Student: What is the target, and where is the binder meant to sit?

Tutor: It is an Rrf2 family transcriptional regulator from Myxococcota, possibly just one domain of it. The site spans helices and neighboring loops.

Student: The target sequence is: MLRLSNRGRYALRAVFDLALHGEAPVQVRDVATRQRIPLRFLEQIFQLLKRGGLVDSKRGPRGGFSLAREPDEMRLGDVLRAVEGPVVLAEKTAARRPRRAAKRDKSDKRDEVDARDVTDAVLADLSRSVEQCFDGITVQDLCARGERVALAARARTASTPYVI

The starting minibinder is: EKEEYKSITSRFILVKIRYRVRKFKGNRELYRKLRRLLRRLFNAPSSEGIKILEEMAEVLKKHGEGDFSKEDVRELLEVIAELMELLKAEQ

The predicted pose of the binder on its target:
């Protein structure tokens, strides 16, 4: 099963929180509280996002972080690359060793594409496809999905006749 | 005090308003007015937020459909009304 790392998940929560609160800088402590992210870990995440050009910082008592781009101009792939690097499904192997010829008679061994190389190429293609999927999704798209989730949850609560 | 300002649901609808306001970039004066109201709205308490939303609706109605489709204006007014109703319910 593919899973985002804790760093990736927390980075997405942080960017969500900035989008939800964000015409002015937001303090790291407030994001950590709302999103239940360990403060020290979140500080590291914000430094990675800043290096990636995804957030800006401002010093001083009104300081904090803000999105450096509009949410509809910020890709999920940009956020994940800033904190985790590119998507890699294929393991990088050591330099390929020459295949030892299985000599049976003189007609074999030419033409054959190395099966390992084909498999590695297929996995590299899948990695690019996953990355393209992430690059097709904006932070604004995630907020639209969040709206639907929040509205559905609110409707379920409002229709419950008794709640303990 | 601040926790009762806007719910998570209200914040998502506010983000939707901000996104739809970008459709009005073609009129710099209108866009500037709408962006100023958005900045105030993000940080205002719920009761003040309702007044700001009313002001946004009035600005949209006054400026009419210059270079914008009537549908874009109507859609933004609908989301403004949706958020107003939600903020009233949260008071």
């Amino acid at each position: 099963m593919l899973r985002l790392s804790n760093r990736g998940r927390y980075a997405l929560r942080a960017v969500f929180d900035l989008a939800l609160h964000g015409e002015a800088p937001v303090q790291v402590r407030d994001v950590a509280t709302r999103q239940r992210i360990p403060l020290r870990f979140l500080e590291q995440i914000f430094q990675l996002l800043k290096r990636g050009g995804l957030v800006d910082s401002k010093r001083g008592p009104r300081g904090g972080f803000s999105l450096a781009r509009e949410p509809d101009e910020m890709r999920l792939g940009d956020v994940l690359r800033a904190v985790e690097g590119p998507v890699v499904l294929a393991e990088k192997t050591a330099a390929r060793r020459p295949r030892r010829a299985a000599k049976r008679d003189k007609s074999d061994k030419r033409d054959e594409v190395d099966a390992r190389d084909v498999t590695d190429a297929v996995l590299a293609d899948l990695s690019r496809s996953v990355e393209q999927c992430f690059d097709g999704i904006t932070v604004q798209d995630l907020c639209a999905r969040g709206e639907r989730v929040a509205l559905a949850a609110r409707a379920r609560t409002a229709s419950t006749p008794y709640v303990i | 005090e601040k926790e009762e300002y806007k719910s998570i649901t209200s914040r998502f609808i506010l983000v939707k308003i901000r996104y739809r306001v970008r459709k009005f970039k073609g009129n710099r004066e209108l866009y500037r007015k709408l962006r100023r109201l958005l900045r105030r709205l993000f940080n205002a308490p719920s009761s003040e937020g309702i007044k700001i939303l009313e002001e946004m609706a009035e600005v949209l109605k006054k400026h009419g459909e210059g270079d914008f489709s009537k549908e874009d204006v109507r859609e933004l007014l609908e989301v403004i009304a949706e958020l107003m109703e939600l903020l009233k319910a949260e008071q």

How do they meet?

Tutor: The binder's first helix lies across the target's L20, C143 and E147 and reaches the loop carrying E70, D72 and E73. Its second and fourth helices touch the edges. All structures and binding effects here are computed predictions, not measurements.

Student: What does I13F do in the binder's first helix?

Tutor: It is predicted to be neutral. The ring keeps isoleucine's contact with the target's E147 and reaches L151, while small contacts shift elsewhere. I13 stays.

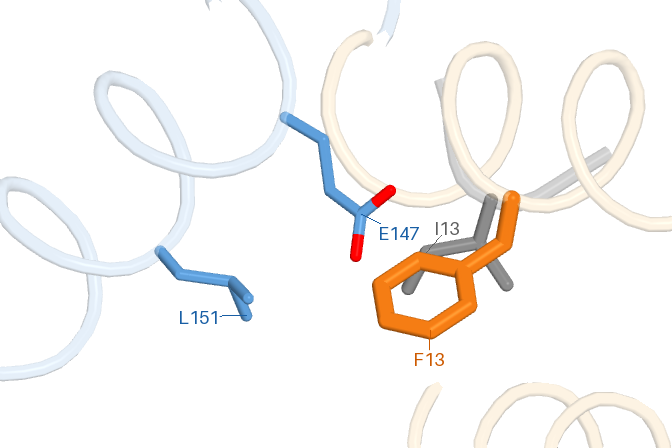
I13F beside target E147 and L151, with the old side chain gray, the new one orange and target residues blue. Throughout, dashed lines are the polar contacts of just the one model drawn; only those that persist from model to model count as bonds in the text.

Student: What about K16R, a turn further along?

Tutor: The modelled interface improves, making this the best design so far. Both side chains lie against the target's E147 and form a salt bridge with it. Arginine's broad guanidinium group may engage the carboxylate better, though the contacts show no difference.

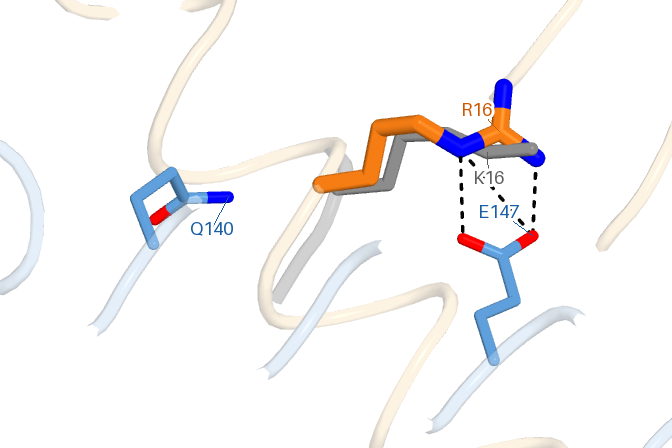
K16R with target Q140 and E147.

Student: And R16P on that background?

Tutor: That brings a large predicted loss. Arginine paired with the target's E147, whereas this mutant cannot be placed reliably on the target. Proline lacks both the charge and a backbone amide hydrogen, so it probably disrupts the helix too.

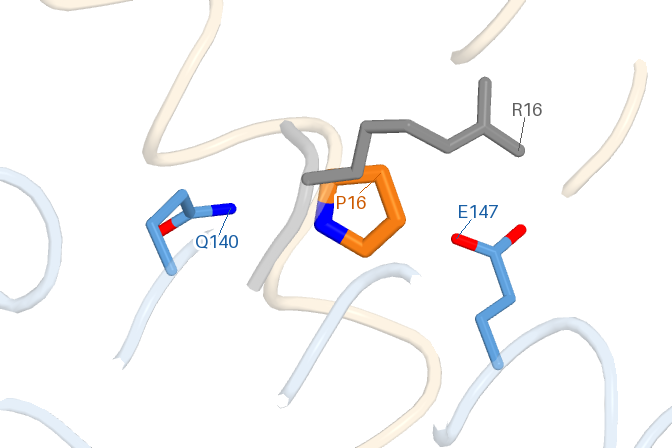
R16P laid onto the earlier design's pose, with target Q140 and E147.

Student: How does E3G fare, in the binder's N-terminal loop?

Tutor: The prediction is essentially unchanged. Neither glutamate nor glycine makes lasting contact with the target, and E3 is retained.

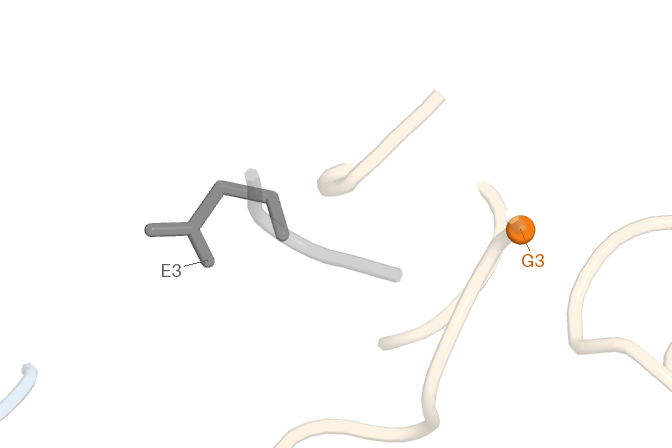
E3G, with the old binder laid onto the new pose and no target residue close enough to draw.

Student: What if the charge is reversed with E3K?

Tutor: This is also predicted to be neutral and is not kept. Lysine finds no steady partner either, so the position seems too remote for charge to matter.

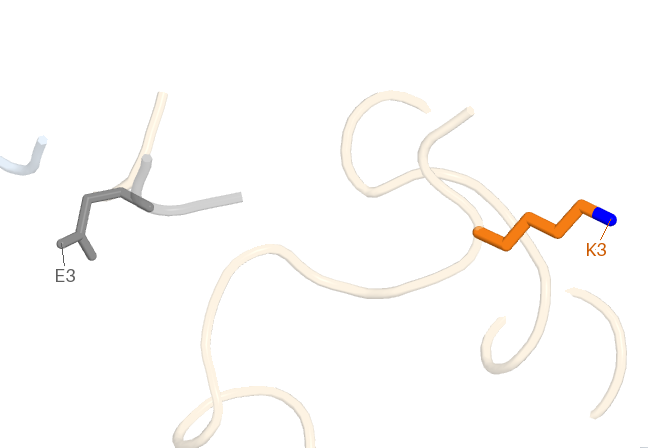
E3K, with the old binder laid onto the new pose and no target residue within drawing range.

Student: What happens with R22Y, further down the first helix?

Tutor: The modelled interface deteriorates. Tyrosine still rests against the target's E70, but arginine's salt bridges to D72 and E73 disappear. This acidic loop appears to want a positive partner, so R22 remains.

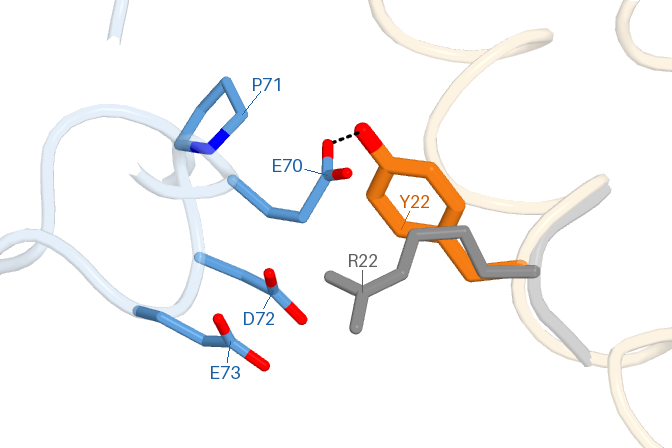
R22Y with target E70, P71, D72 and E73.

Student: How about F12L?

Tutor: It gives a predicted gain and becomes the best design so far. Leucine touches the same target residues as phenylalanine: F16, L20, C143, G146 and E147. A smaller, nonaromatic side chain may settle more comfortably into this largely hydrophobic patch, but the contacts alone don't establish that.

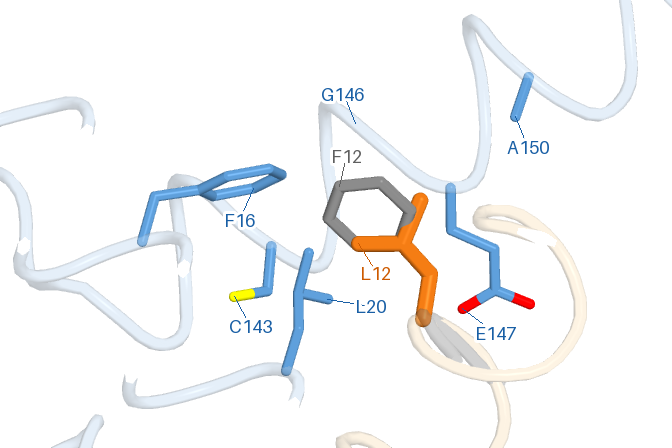
F12L with target F16, L20, C143, G146, E147 and A150.

Student: With R16 and L12 in place, what does T9L do?

Tutor: It makes no appreciable difference to the prediction. Threonine touches the target's A150, L151 and R154, and leucine keeps A150 and L151. Extra hydrophobicity seems to earn nothing here, so T9 stays.

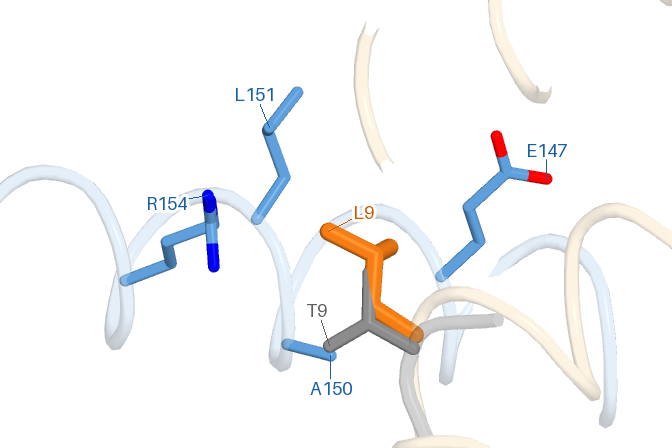
T9L with target E147, A150, L151 and R154.

Student: What is the effect of R18Y, also on the first helix?

Tutor: It is predicted to be strongly deleterious. In the best design so far, R18 forms a salt bridge with the target's E70 and leans on P71. Tyrosine offers only a hydrogen bond to E70. The distant salt bridge from binder E90 to target R154 also goes, perhaps because the bulky ring shifts the binder.

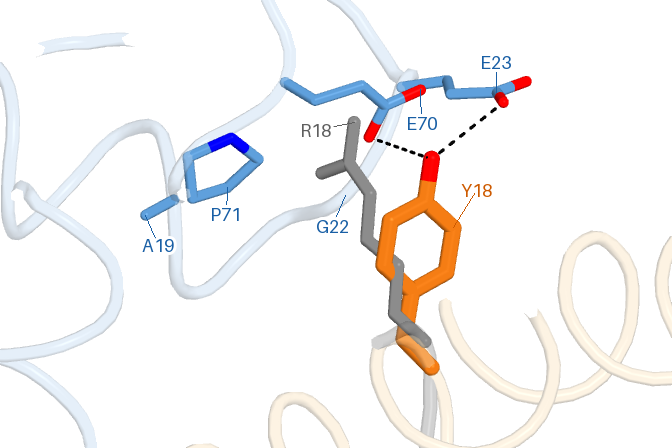
R18Y with target A19, G22, E23, E70 and P71.

Student: And R11M, in the same helix?

Tutor: A predicted loss, so R11 stays. Arginine lies against the target's L20 and H21 and donates a hydrogen bond to the L20 backbone. Methionine keeps only the H21 contact. Its side chain cannot donate that bond, which likely contributes.

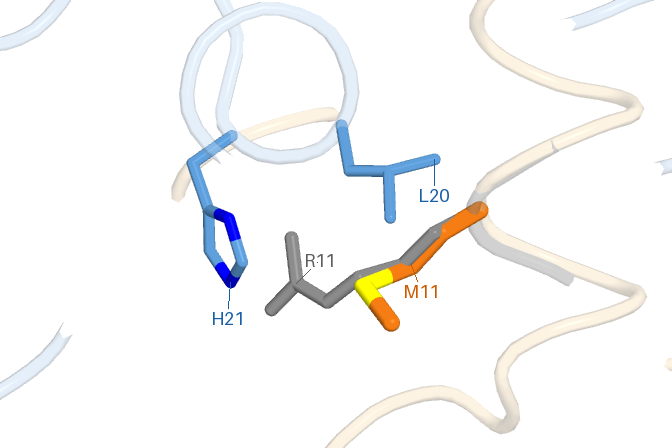
R11M with target L20 and H21.

Student: What does V15N change?

Tutor: The modelled interface gets worse. Valine sits against the target's L20 and C143. Asparagine keeps C143 and hydrogen-bonds to Q140, but loses L20, as does the binder's I8. The polar bond apparently cannot replace that nonpolar packing, and V15 is retained.

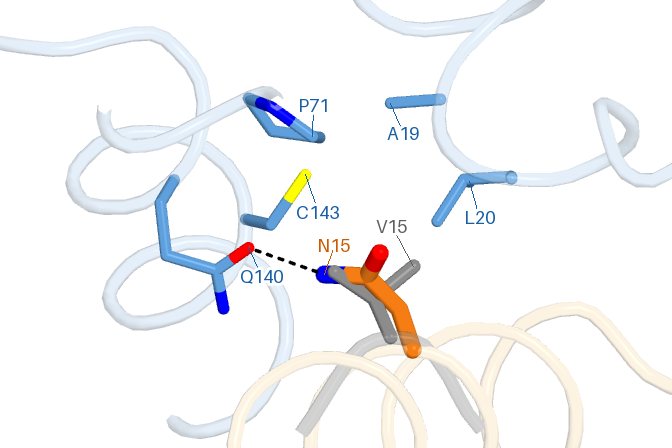
V15N with target A19, L20, P71, Q140 and C143.

Student: Returning to binder position 16, what about R16E?

Tutor: This substitution is predicted to be deleterious. The salt bridge with the target's E147 gives way to neighboring negative charges, which should repel each other.

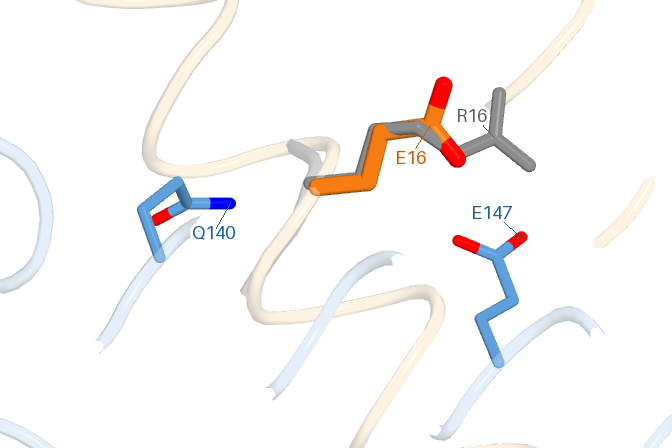
R16E with target Q140 and E147.

Student: How does R18H compare with the best design so far?

Tutor: They come out about level in the prediction, and arginine stays. Histidine trades the salt bridge to the target's E70 and the P71 contact for a hydrogen bond to E70. A salt bridge therefore seems dispensable here. Tyrosine made that hydrogen bond too, so histidine's smaller size may be what separates them.

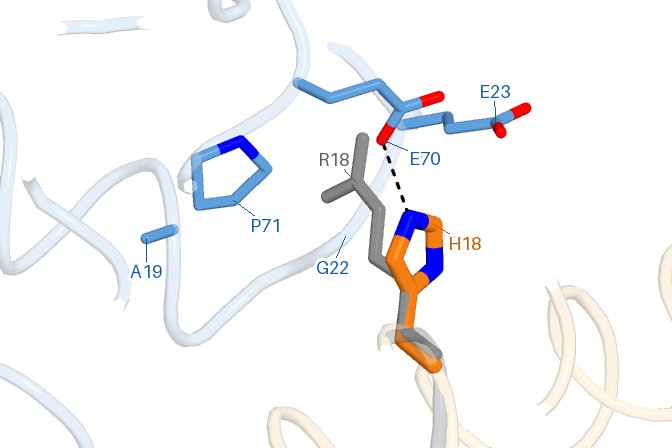
R18H with target A19, G22, E23, E70 and P71.

Student: What does R16Y give?

Tutor: The modelled interface deteriorates sharply. The salt bridge is gone, and tyrosine only grazes the target's Q140 and E147. Positive charge appears to be what this position needs, although the contacts don't explain why tyrosine costs more than glutamate.

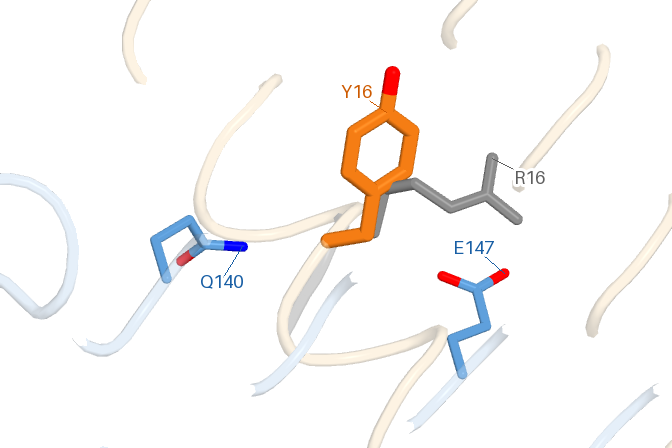
R16Y with target Q140 and E147.

Student: And R18I?

Tutor: The result is a predicted loss. Where arginine engaged the target's E70 and P71, isoleucine holds no steady contact. This suggests the position needs a polar group that reaches E70 without excessive ring bulk. R18 remains.

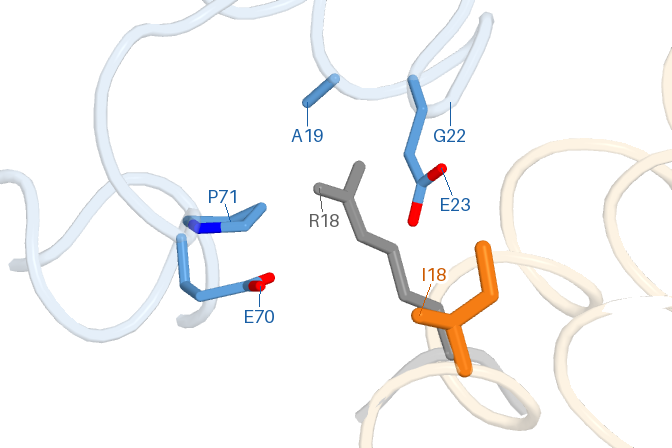
R18I with target A19, G22, E23, E70 and P71.

Student: What happens next door with Y19G?

Tutor: It is predicted to be beneficial and becomes the best design so far. Tyrosine rested on the target's D72 and Q140, while glycine only brushes Q140. However, binder V15 gains a backbone hydrogen bond to Q140, and R22 adds a salt bridge to E70 and packing against D72, although T9 loses touch with A150. Removing the ring may let the helix settle closer, outweighing glycine's usual cost to helix stability.

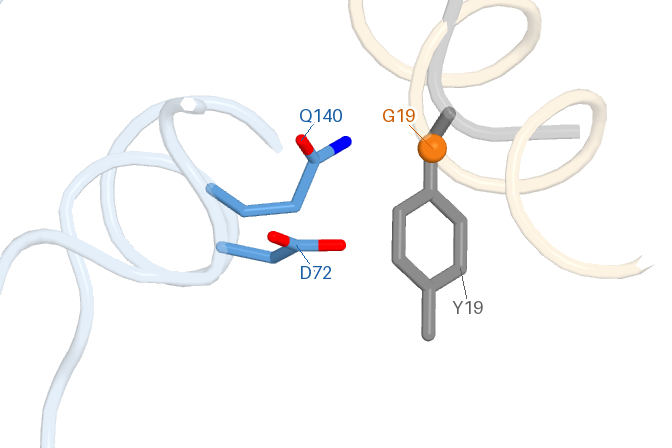
Y19G with target D72 and Q140.

Student: Which design is best overall?

Tutor: The one carrying F12L+K16R+Y19G, a large predicted gain over the start, with a confidently modelled interface.

Its sequence is: EKEEYKSITSRLILVRIRGRVRKFKGNRELYRKLRRLLRRLFNAPSSEGIKILEEMAEVLKKHGEGDFSKEDVRELLEVIAELMELLKAEQ

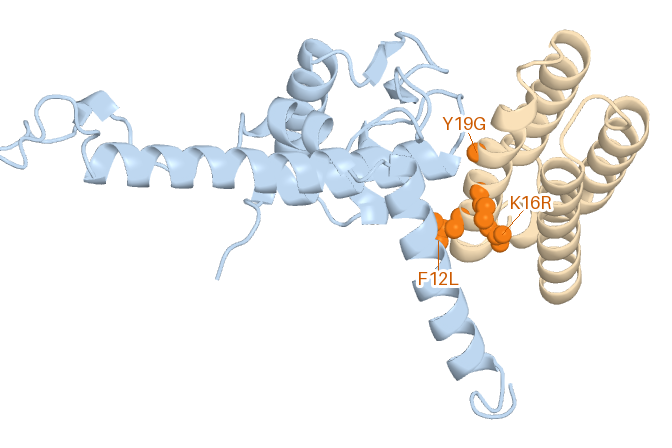
The whole final complex, with the target pale blue, the binder pale orange and side chains that differ from the start as orange spheres.

Student: So what does this target want from a binder?

Tutor: The predictions favor a first helix with a nonpolar center and positive charges around it. Binder L12 and V15 cover the patch around target L20 and C143, with leucine preferred over phenylalanine at 12. R11 supplies a hydrogen bond to the target's L20 backbone, R16 pairs with E147, and R22 meets the acidic E70, D72 and E73. Position 18 suits arginine or histidine facing E70, and position 19 does better with glycine than tyrosine.

At the edges, binder R35, R39 and F42 contact the target's L20 to E23 stretch, and L86 and E90 meet R154, though none of these was varied. Positions 3, 9 and 13 tolerate the substitutions tried, with no predicted benefit.

The predictions argue against proline, glutamate or tyrosine at binder position 16, tyrosine or isoleucine at 18, asparagine at 15, and giving up the arginines at 11 and 22 for uncharged side chains.